The target is a metal-binding protein from Gammaproteobacteria.

Target sequence: MVFQRFIDAIGSLAISFLLISHTAYASSTPSPVAAADKPIQLAVYKSPTCGCCEEWISHLQSHGLKSTIHHPDDLNAIKNRYRISPQYQSCHTAVSPDGYVFEGHIPAPVITRFLAEKPRGAIGLAVPGMPVGSPGMEMGERFTPYDVLLLKSDGSSEVYIRITSLTQTF

Starting minibinder sequence: SSEEFRKKLEKMGLAEQRYFLQSILTSFAEQGDRRAMEELVEFMREYFKNADAAGQALYREMLEMYLRAIQ

Structure prediction before any mutation:
């Protein structure tokens, strides 16, 4: 009954997120640095059969990020090499040219912001699992709020940004 | 709908199904929505009923997560 309502209808929790203040983000435009010095290119490691990973790659491209696609024999070995603990893992792992890790269905603008900031002690970002409504995981208007986690070199994490709607701007 | 959800799963390999189903179960657990968790487990029992050993193992793993979540 409740699960059926989740898959059939707009969830009641979506209404509570409509109370987001519409003026909160006006002054925090991250940067007019739209003139990218060079295109950011990510090495994306995924299973050959991951359709949602391919949709995420299309999302990257639509936001000016380039990628190379790799189908390793052992994707878990890639995740271990980059020290991605199991609780942060998703269906794909992306790596920037300077070695930052981007695990899972992270919104492209958040990746761009992170690479511009390069927070001290960070090894990258993660969206654990495959939250409904994240880039590449769209299911109509359905959406589950999720955190983009900042992964730290000591193995800990913290919330980098919380995603609360399909239409959230960055 | 249940059919839309089934079609989404059918476009995934087993590893992607694990991440997807775990995300949904975790979301229900964070909301304290036991009935939604029960309905998900019931769906998965039917979906994986005739699955091979790997699919049966995934169902078992999801069931164990559910049991831990309701303790």
């Amino acid at each position: 009954m409740v699960f059926q309502r989740f898959i059939d209808a707009i969830g009641s929790l979506a209404i509570s997120f409509l109370l987001i203040s519409h003026t909160a983000y006006a002054s925090s435009t991250p940067s007019p640095v739209a003139a990218a010095d060079k295109p950011i290119q990510l090495a994306v490691y995924k299973s050959p059969t991951c359709g949602c990973c391919e949709e995420w790659i299309s999302h990257l491209q639509s936001h000016g990020l380039k990628s190379t696609i790799h189908h390793p024999d052992d994707l878990n070995a890639i995740k271990n090499r980059y020290r991605i603990s199991p609780q942060y893992q998703s269906c794909h792992t992306a790596v920037s040219p300077d070695g930052y890790v981007f695990e899972g269905h992270i919104p492209a603008p958040v990746i761009t912001r992170f690479l511009a900031e390069k927070p001290r002690g960070a090894i990258g970002l993660a969206v654990p699992g495959m939250p409904v409504g994240s880039p590449g995981m769209e299911m109509g208007e359905r959406f589950t709020p999720y955190d983009v986690l900042l992964l730290k070199s000591d193995g800990s994490s913290e919330v980098y940004i919380r995603i609360t709607s399909l239409t959230q701007t960055f | 709908s249940s059919e839309e959800f089934r079609k989404k799963l059918e476009k995934m390999g087993l590893a992607e199904q694990r991440y997807f189903l775990q995300s949904i179960l975790t979301s229900f657990a964070e909301q304290g929505d036991r009935r939604a968790m029960e309905e998900l487990v019931e769906f998965m029992r039917e979906y994986f009923k005739n699955a091979d050993a790997a699919g049966q193992a995934l169902y078992r793993e999801m069931l164990e997560m559910y049991l831990r979540a309701i303790q």

All structures here are modeled, and every effect on binding is an estimate that no experiment has tested.

The first trial makes the edit K8M in the binder's first helix, where lysine rests against target M139. Computed binding goes up sharply, and this variant becomes the reference, the best design so far and the basis for further edits. M8 keeps the M139 contact and adds target M137, probably because an uncharged, flexible side chain suits these greasy methionines.

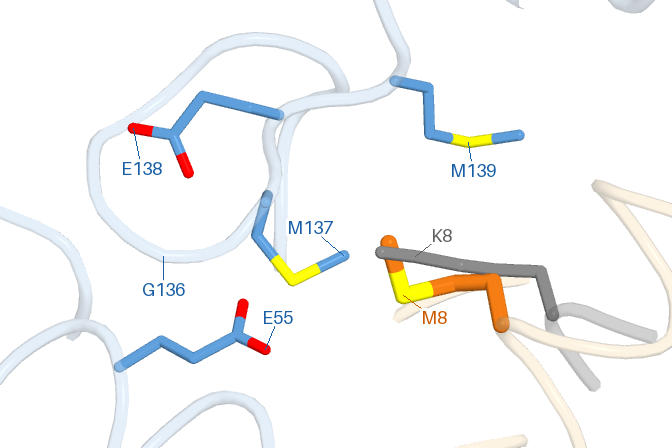
K8M beside target M137 and M139, with the old side chain gray, the new one orange and target residues blue. In every panel, a dashed line is a polar contact in that particular model; the text counts only contacts that most of the models share.

K11E reverses a charge in the same helix, at a residue whose backbone hydrogen-bonds to that of target G51. The variant is predicted to bind far more weakly. The binder shifts, E11 holds no steady contact, and binder F5, M8 and M12 each lose a methionine contact. Repulsion from nearby target E55 is a plausible cause.

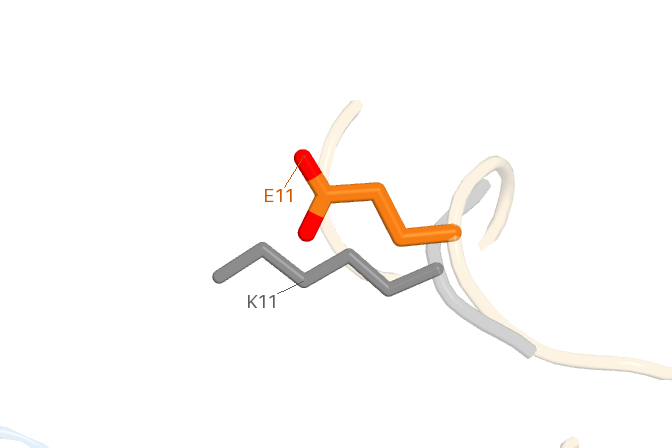
K11E, with the old binder laid onto the new pose and no target residue near enough to draw.

The next trial pairs E16I with F28L in the second helix. Binder E16 lies against target C50, C91 and M130, while F28 has no lasting partner. The result is a much poorer predicted binder. It cannot be placed reliably on the target, so there are no new contacts to interpret.

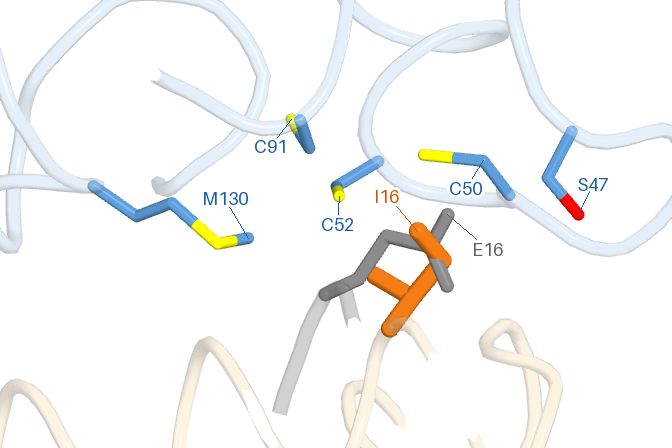
E16I near target S47, C50, C91 and M130.

E16I is then combined with D33I, which alters a binder loop residue that has no steady target contact. Computed binding falls steeply, again without a trustworthy bound arrangement. The shared edit is the natural suspect, though it is never tested alone: branched, nonpolar isoleucine may fit badly where glutamate offers a flexible stem and a polar tip.

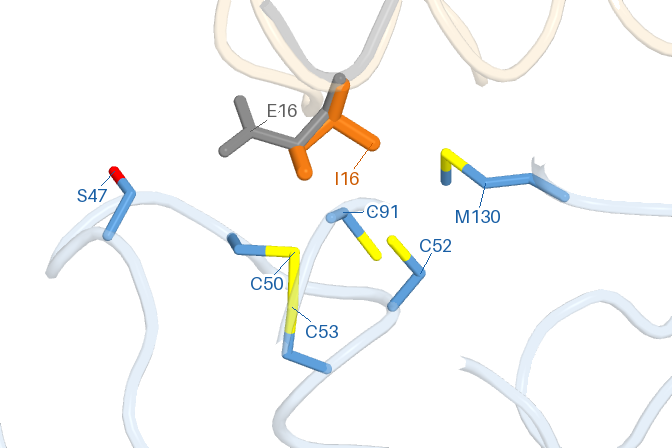
E16I laid onto the earlier design's pose, beside target C50, C52, C91 and M130.

F20W comes together with F28L. In the second helix, binder F20 covers target M130, M137 and M139, while F28 is unengaged. This variant is predicted to bind far worse. In a shifted pose, W20 trades target M130 for I10, L28 meets target F6 and A9, and binder E16 and Y19 lose contacts. The bulkier ring may push the helix out of place, although F28L could contribute.

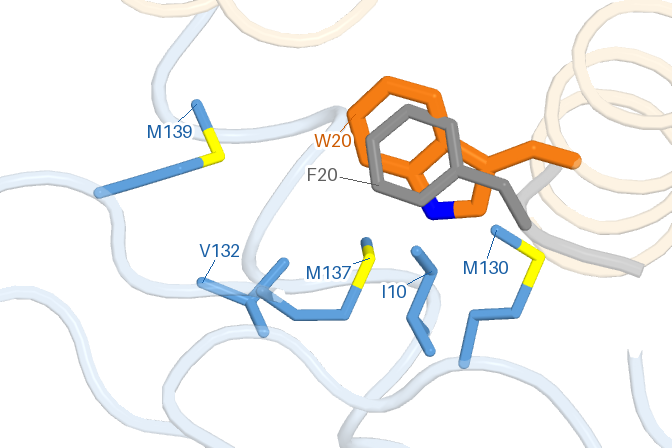
F20W among target I10, M130, M137 and M139.

K11R puts another positive side chain on the residue that bonds to the backbone of target G51. Computed binding is essentially unchanged, and the reference keeps lysine. R11 preserves the backbone bond and forms a salt bridge with target E55. Exposed ion pairs compete with water, which may explain why this one adds so little.

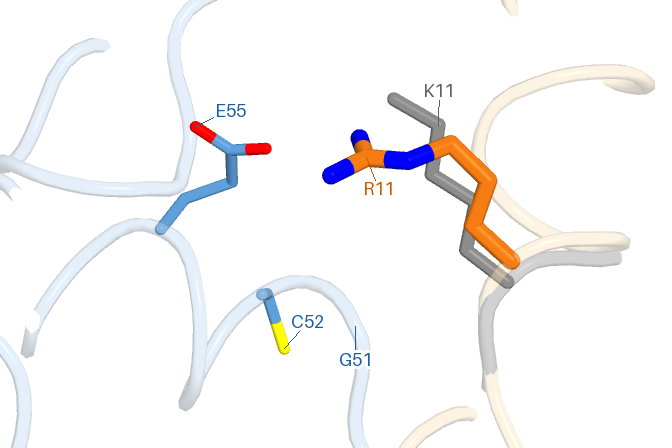
K11R with target G51, C52 and E55.

F20T replaces the ring lying over the target's methionines, while A36V enlarges a third-helix residue with no regular contact. The pair is expected to make a much weaker binder. T20 retains only target M137, V36 grazes target R142, and the binder moves, losing its bond to target G51. A polar, branched threonine may suit this greasy patch poorly, but the valine's share is unknown.

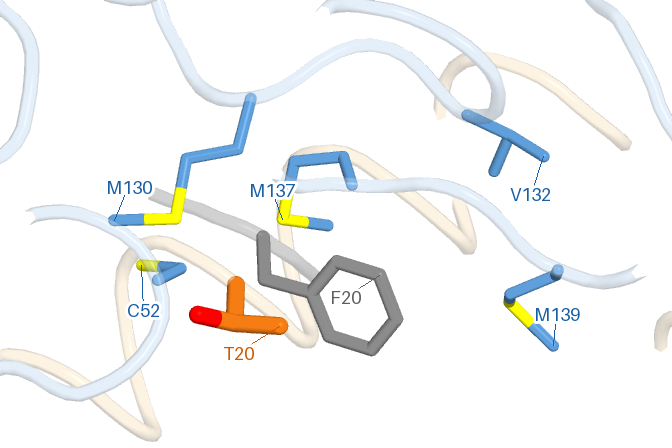
F20T facing target M130, V132, M137 and M139.

K11Y and Y19E are tried together. Binder K11 bonds to target G51, and Y19, in the second helix, hydrogen-bonds to target Q89 while lying across Q89, S90, C91, G129 and M130. Computed binding drops a long way, and no dependable pose emerges. Swapping a broad ring for a smaller, charged side chain plausibly removes important packing, though K11Y may also matter.

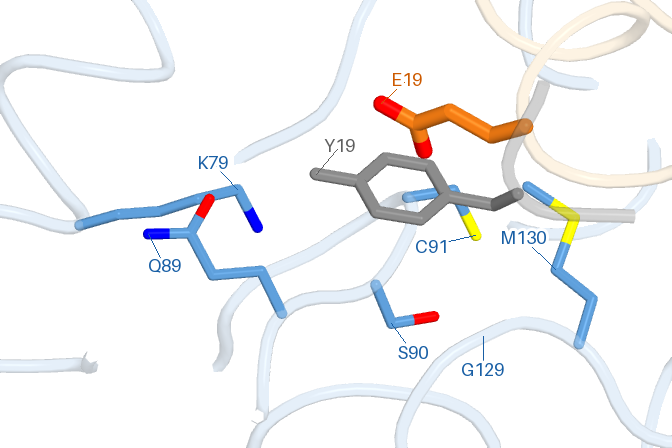
Y19E beside target K79, Q89, S90, C91 and M130.

Next come F5Y in the first helix and S23T in the second. Binder F5 touches target M139, and S23 sits against target M130, hydrogen-bonding to its backbone. The variant is predicted to bind more tightly, and both edits enter the reference. Y5 still touches M139, while T23 keeps the hydrogen bond and also reaches target P131. Binder Y19 gains a bond to the backbone of target S90 and leaves G129. Threonine's extra methyl group may add packing without sacrificing the hydroxyl, but this trial cannot divide the credit.

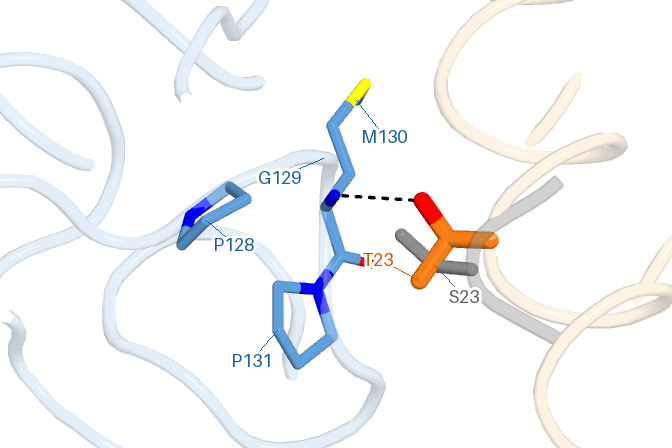
S23T next to target G129, M130 and P131.

E4I and T23R follow. Binder E4, in the first helix, forms a salt bridge with target R142, and T23 nestles against target M130 and P131. This is a far poorer predicted binder, with no reliable placement on the target. Arginine may be too long for a site so close to the target's backbone, and isoleucine cannot make the salt bridge.

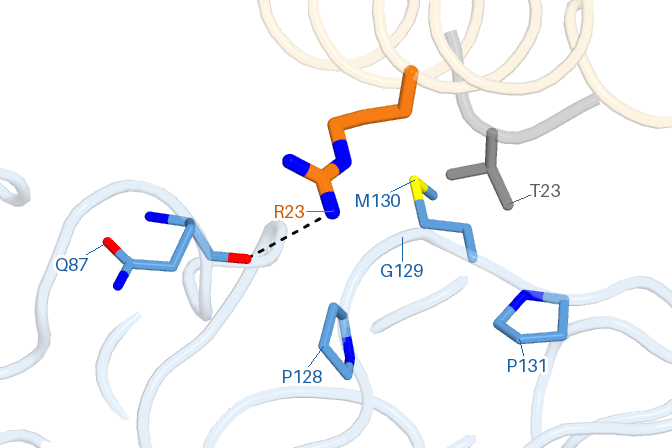
T23R near target Q87, G129, M130 and P131.

Y5F restores phenylalanine against target M139, and E10K reverses a first-helix charge that has no steady partner. The variant is predicted to bind about as well as the reference, which stands. F5 keeps the M139 contact and K10 remains unengaged. The tyrosine hydroxyl seems dispensable, suggesting that S23T supplies more of the earlier gain.

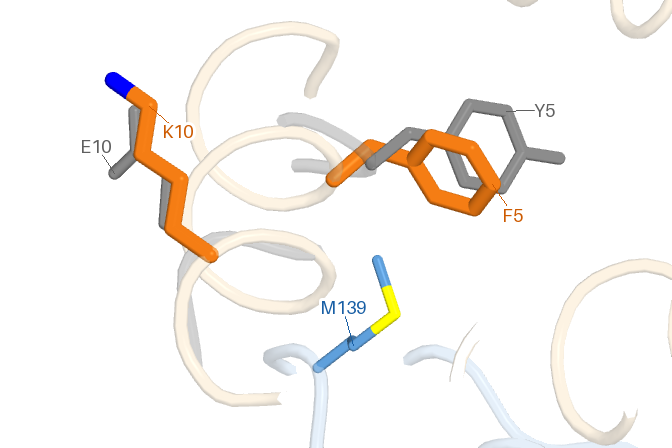
Y5F and E10K, with target M139.

F20A strips away the ring that contacts target M130, M137 and M139. Computed binding stays about level, and the reference retains phenylalanine. A20 touches only M130, while binder E4 picks up target M139. The ring therefore appears optional in this reference, and lost bulk alone is unlikely to explain the result for F20T with A36V. Alanine's nonpolar character and preference for helices may set it apart from threonine.

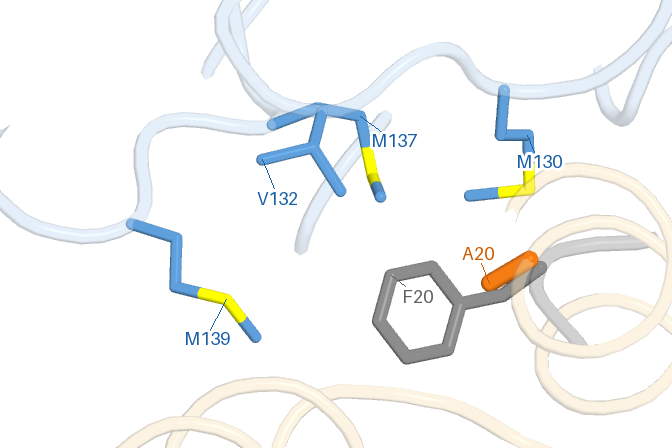
F20A opposite target M130, V132, M137 and M139.

K11H and Y19H introduce two histidines. In the current reference, binder K11 bonds to target G51 and pairs with E55, while Y19 lies along target Q89, S90, C91 and M130. The variant is predicted to bind much more weakly. H11 keeps the backbone bond but loses E55, and H19 keeps all of tyrosine's partners, so the contacts alone hardly explain so large a drop.

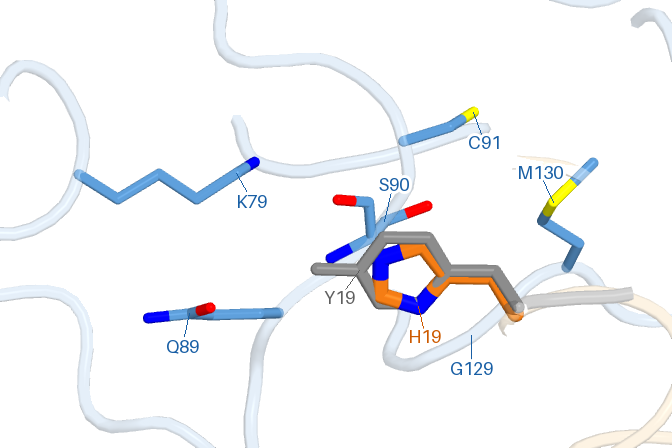
Y19H against target Q89, S90, C91 and M130.

S1Y places a ring at the binder's N-terminus, where serine only brushes target R142. Predicted binding is much the same, and the edit is not kept. Y1 does settle against R142, but a contact made from a presumably mobile chain end may be worth little.

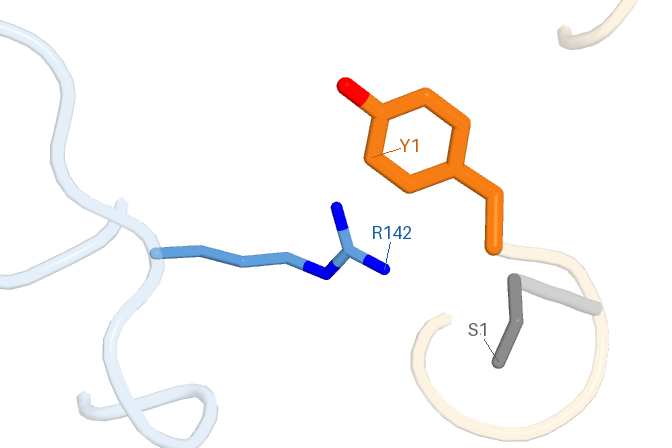
S1Y beside target R142.

S1D is paired with K11H, changing the residue that brushes target R142 and the one that engages target G51 and E55. Computed binding holds roughly steady, and the reference stays. D1 only skims R142, and H11 again keeps G51 while losing E55. That salt bridge thus looks expendable, which points to Y19H as the likelier cause of the drop with two histidines. A smaller, more polar ring may touch the same residues yet pack less well.

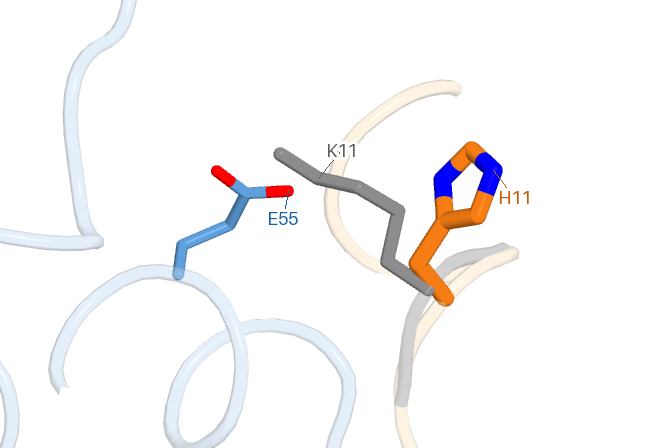
K11H with target E55.

E16S and Y19W alter neighboring turns of the second helix. Binder E16 hydrogen-bonds to target T49 and contacts C50, C91 and M130, while Y19 bonds to the backbone of target S90. The variant is expected to be a weaker binder. S16 loses T49 and scarcely reaches the other partners; W19 keeps the ring's packing but lacks the S90 bond. Binder M12 also loses target M137. Shorter reach at one site and a missing hydroxyl at the other could both contribute.

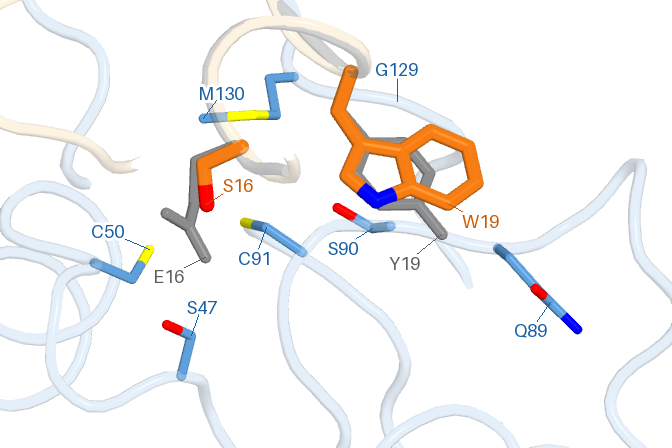
Y19W and E16S among target C50, Q89, S90, C91 and M130.

I24E and S27Y lie farther along the second helix, where I24 contacts target V132 and S27 lightly touches target T144. The variant is a better predicted binder and becomes the reference. E24 forms a salt bridge with target R142, which binder E4 gives up, and Y27 lies against target T144 and P145. Binder F20 exchanges target M139 for V132. The new charge pairing and the ring's wider coverage may both help, as neither edit is tested alone.

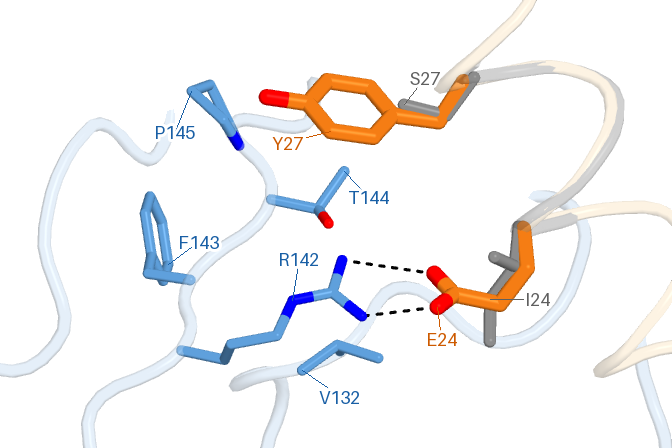
S27Y and I24E with target V132, R142, T144 and P145.

The best design overall carries F5Y, K8M, S23T, I24E and S27Y, and is predicted to bind far more tightly than the start.

Final sequence: SSEEYRKMLEKMGLAEQRYFLQTELTYFAEQGDRRAMEELVEFMREYFKNADAAGQALYREMLEMYLRAIQ

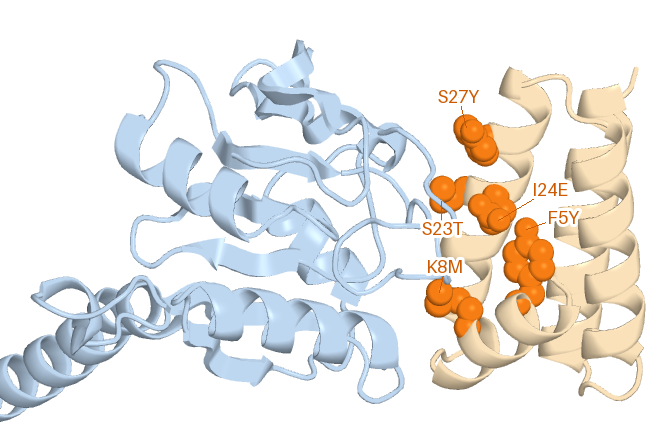
The whole final complex, with the target pale blue, the binder pale orange and the side chains that differ from the start as orange spheres.

The predictions favor a binder that covers target M130, M137 and M139 with nonpolar side chains and places hydrogen bonds around them. On the binder, methionine at 8 has the clearest support, with M12 and an aromatic residue at 5 sharing that patch. The favored second helix has glutamate at 16 reaching target T49, tyrosine at 19 along target Q89 to C91, and a small hydroxyl-bearing residue at 23, probably best as threonine. Glutamate at 24 and tyrosine at 27 are favored as a pair, facing target R142, T144 and P145. Binder position 20 accepts phenylalanine or alanine, and position 11 accepts lysine, arginine or apparently histidine.

The clearest thing to avoid is a negative charge at binder position 11. On the less certain evidence of paired edits, the predictions also disfavor isoleucine or serine at 16, glutamate, histidine or tryptophan at 19, tryptophan or threonine at 20, and arginine at 23.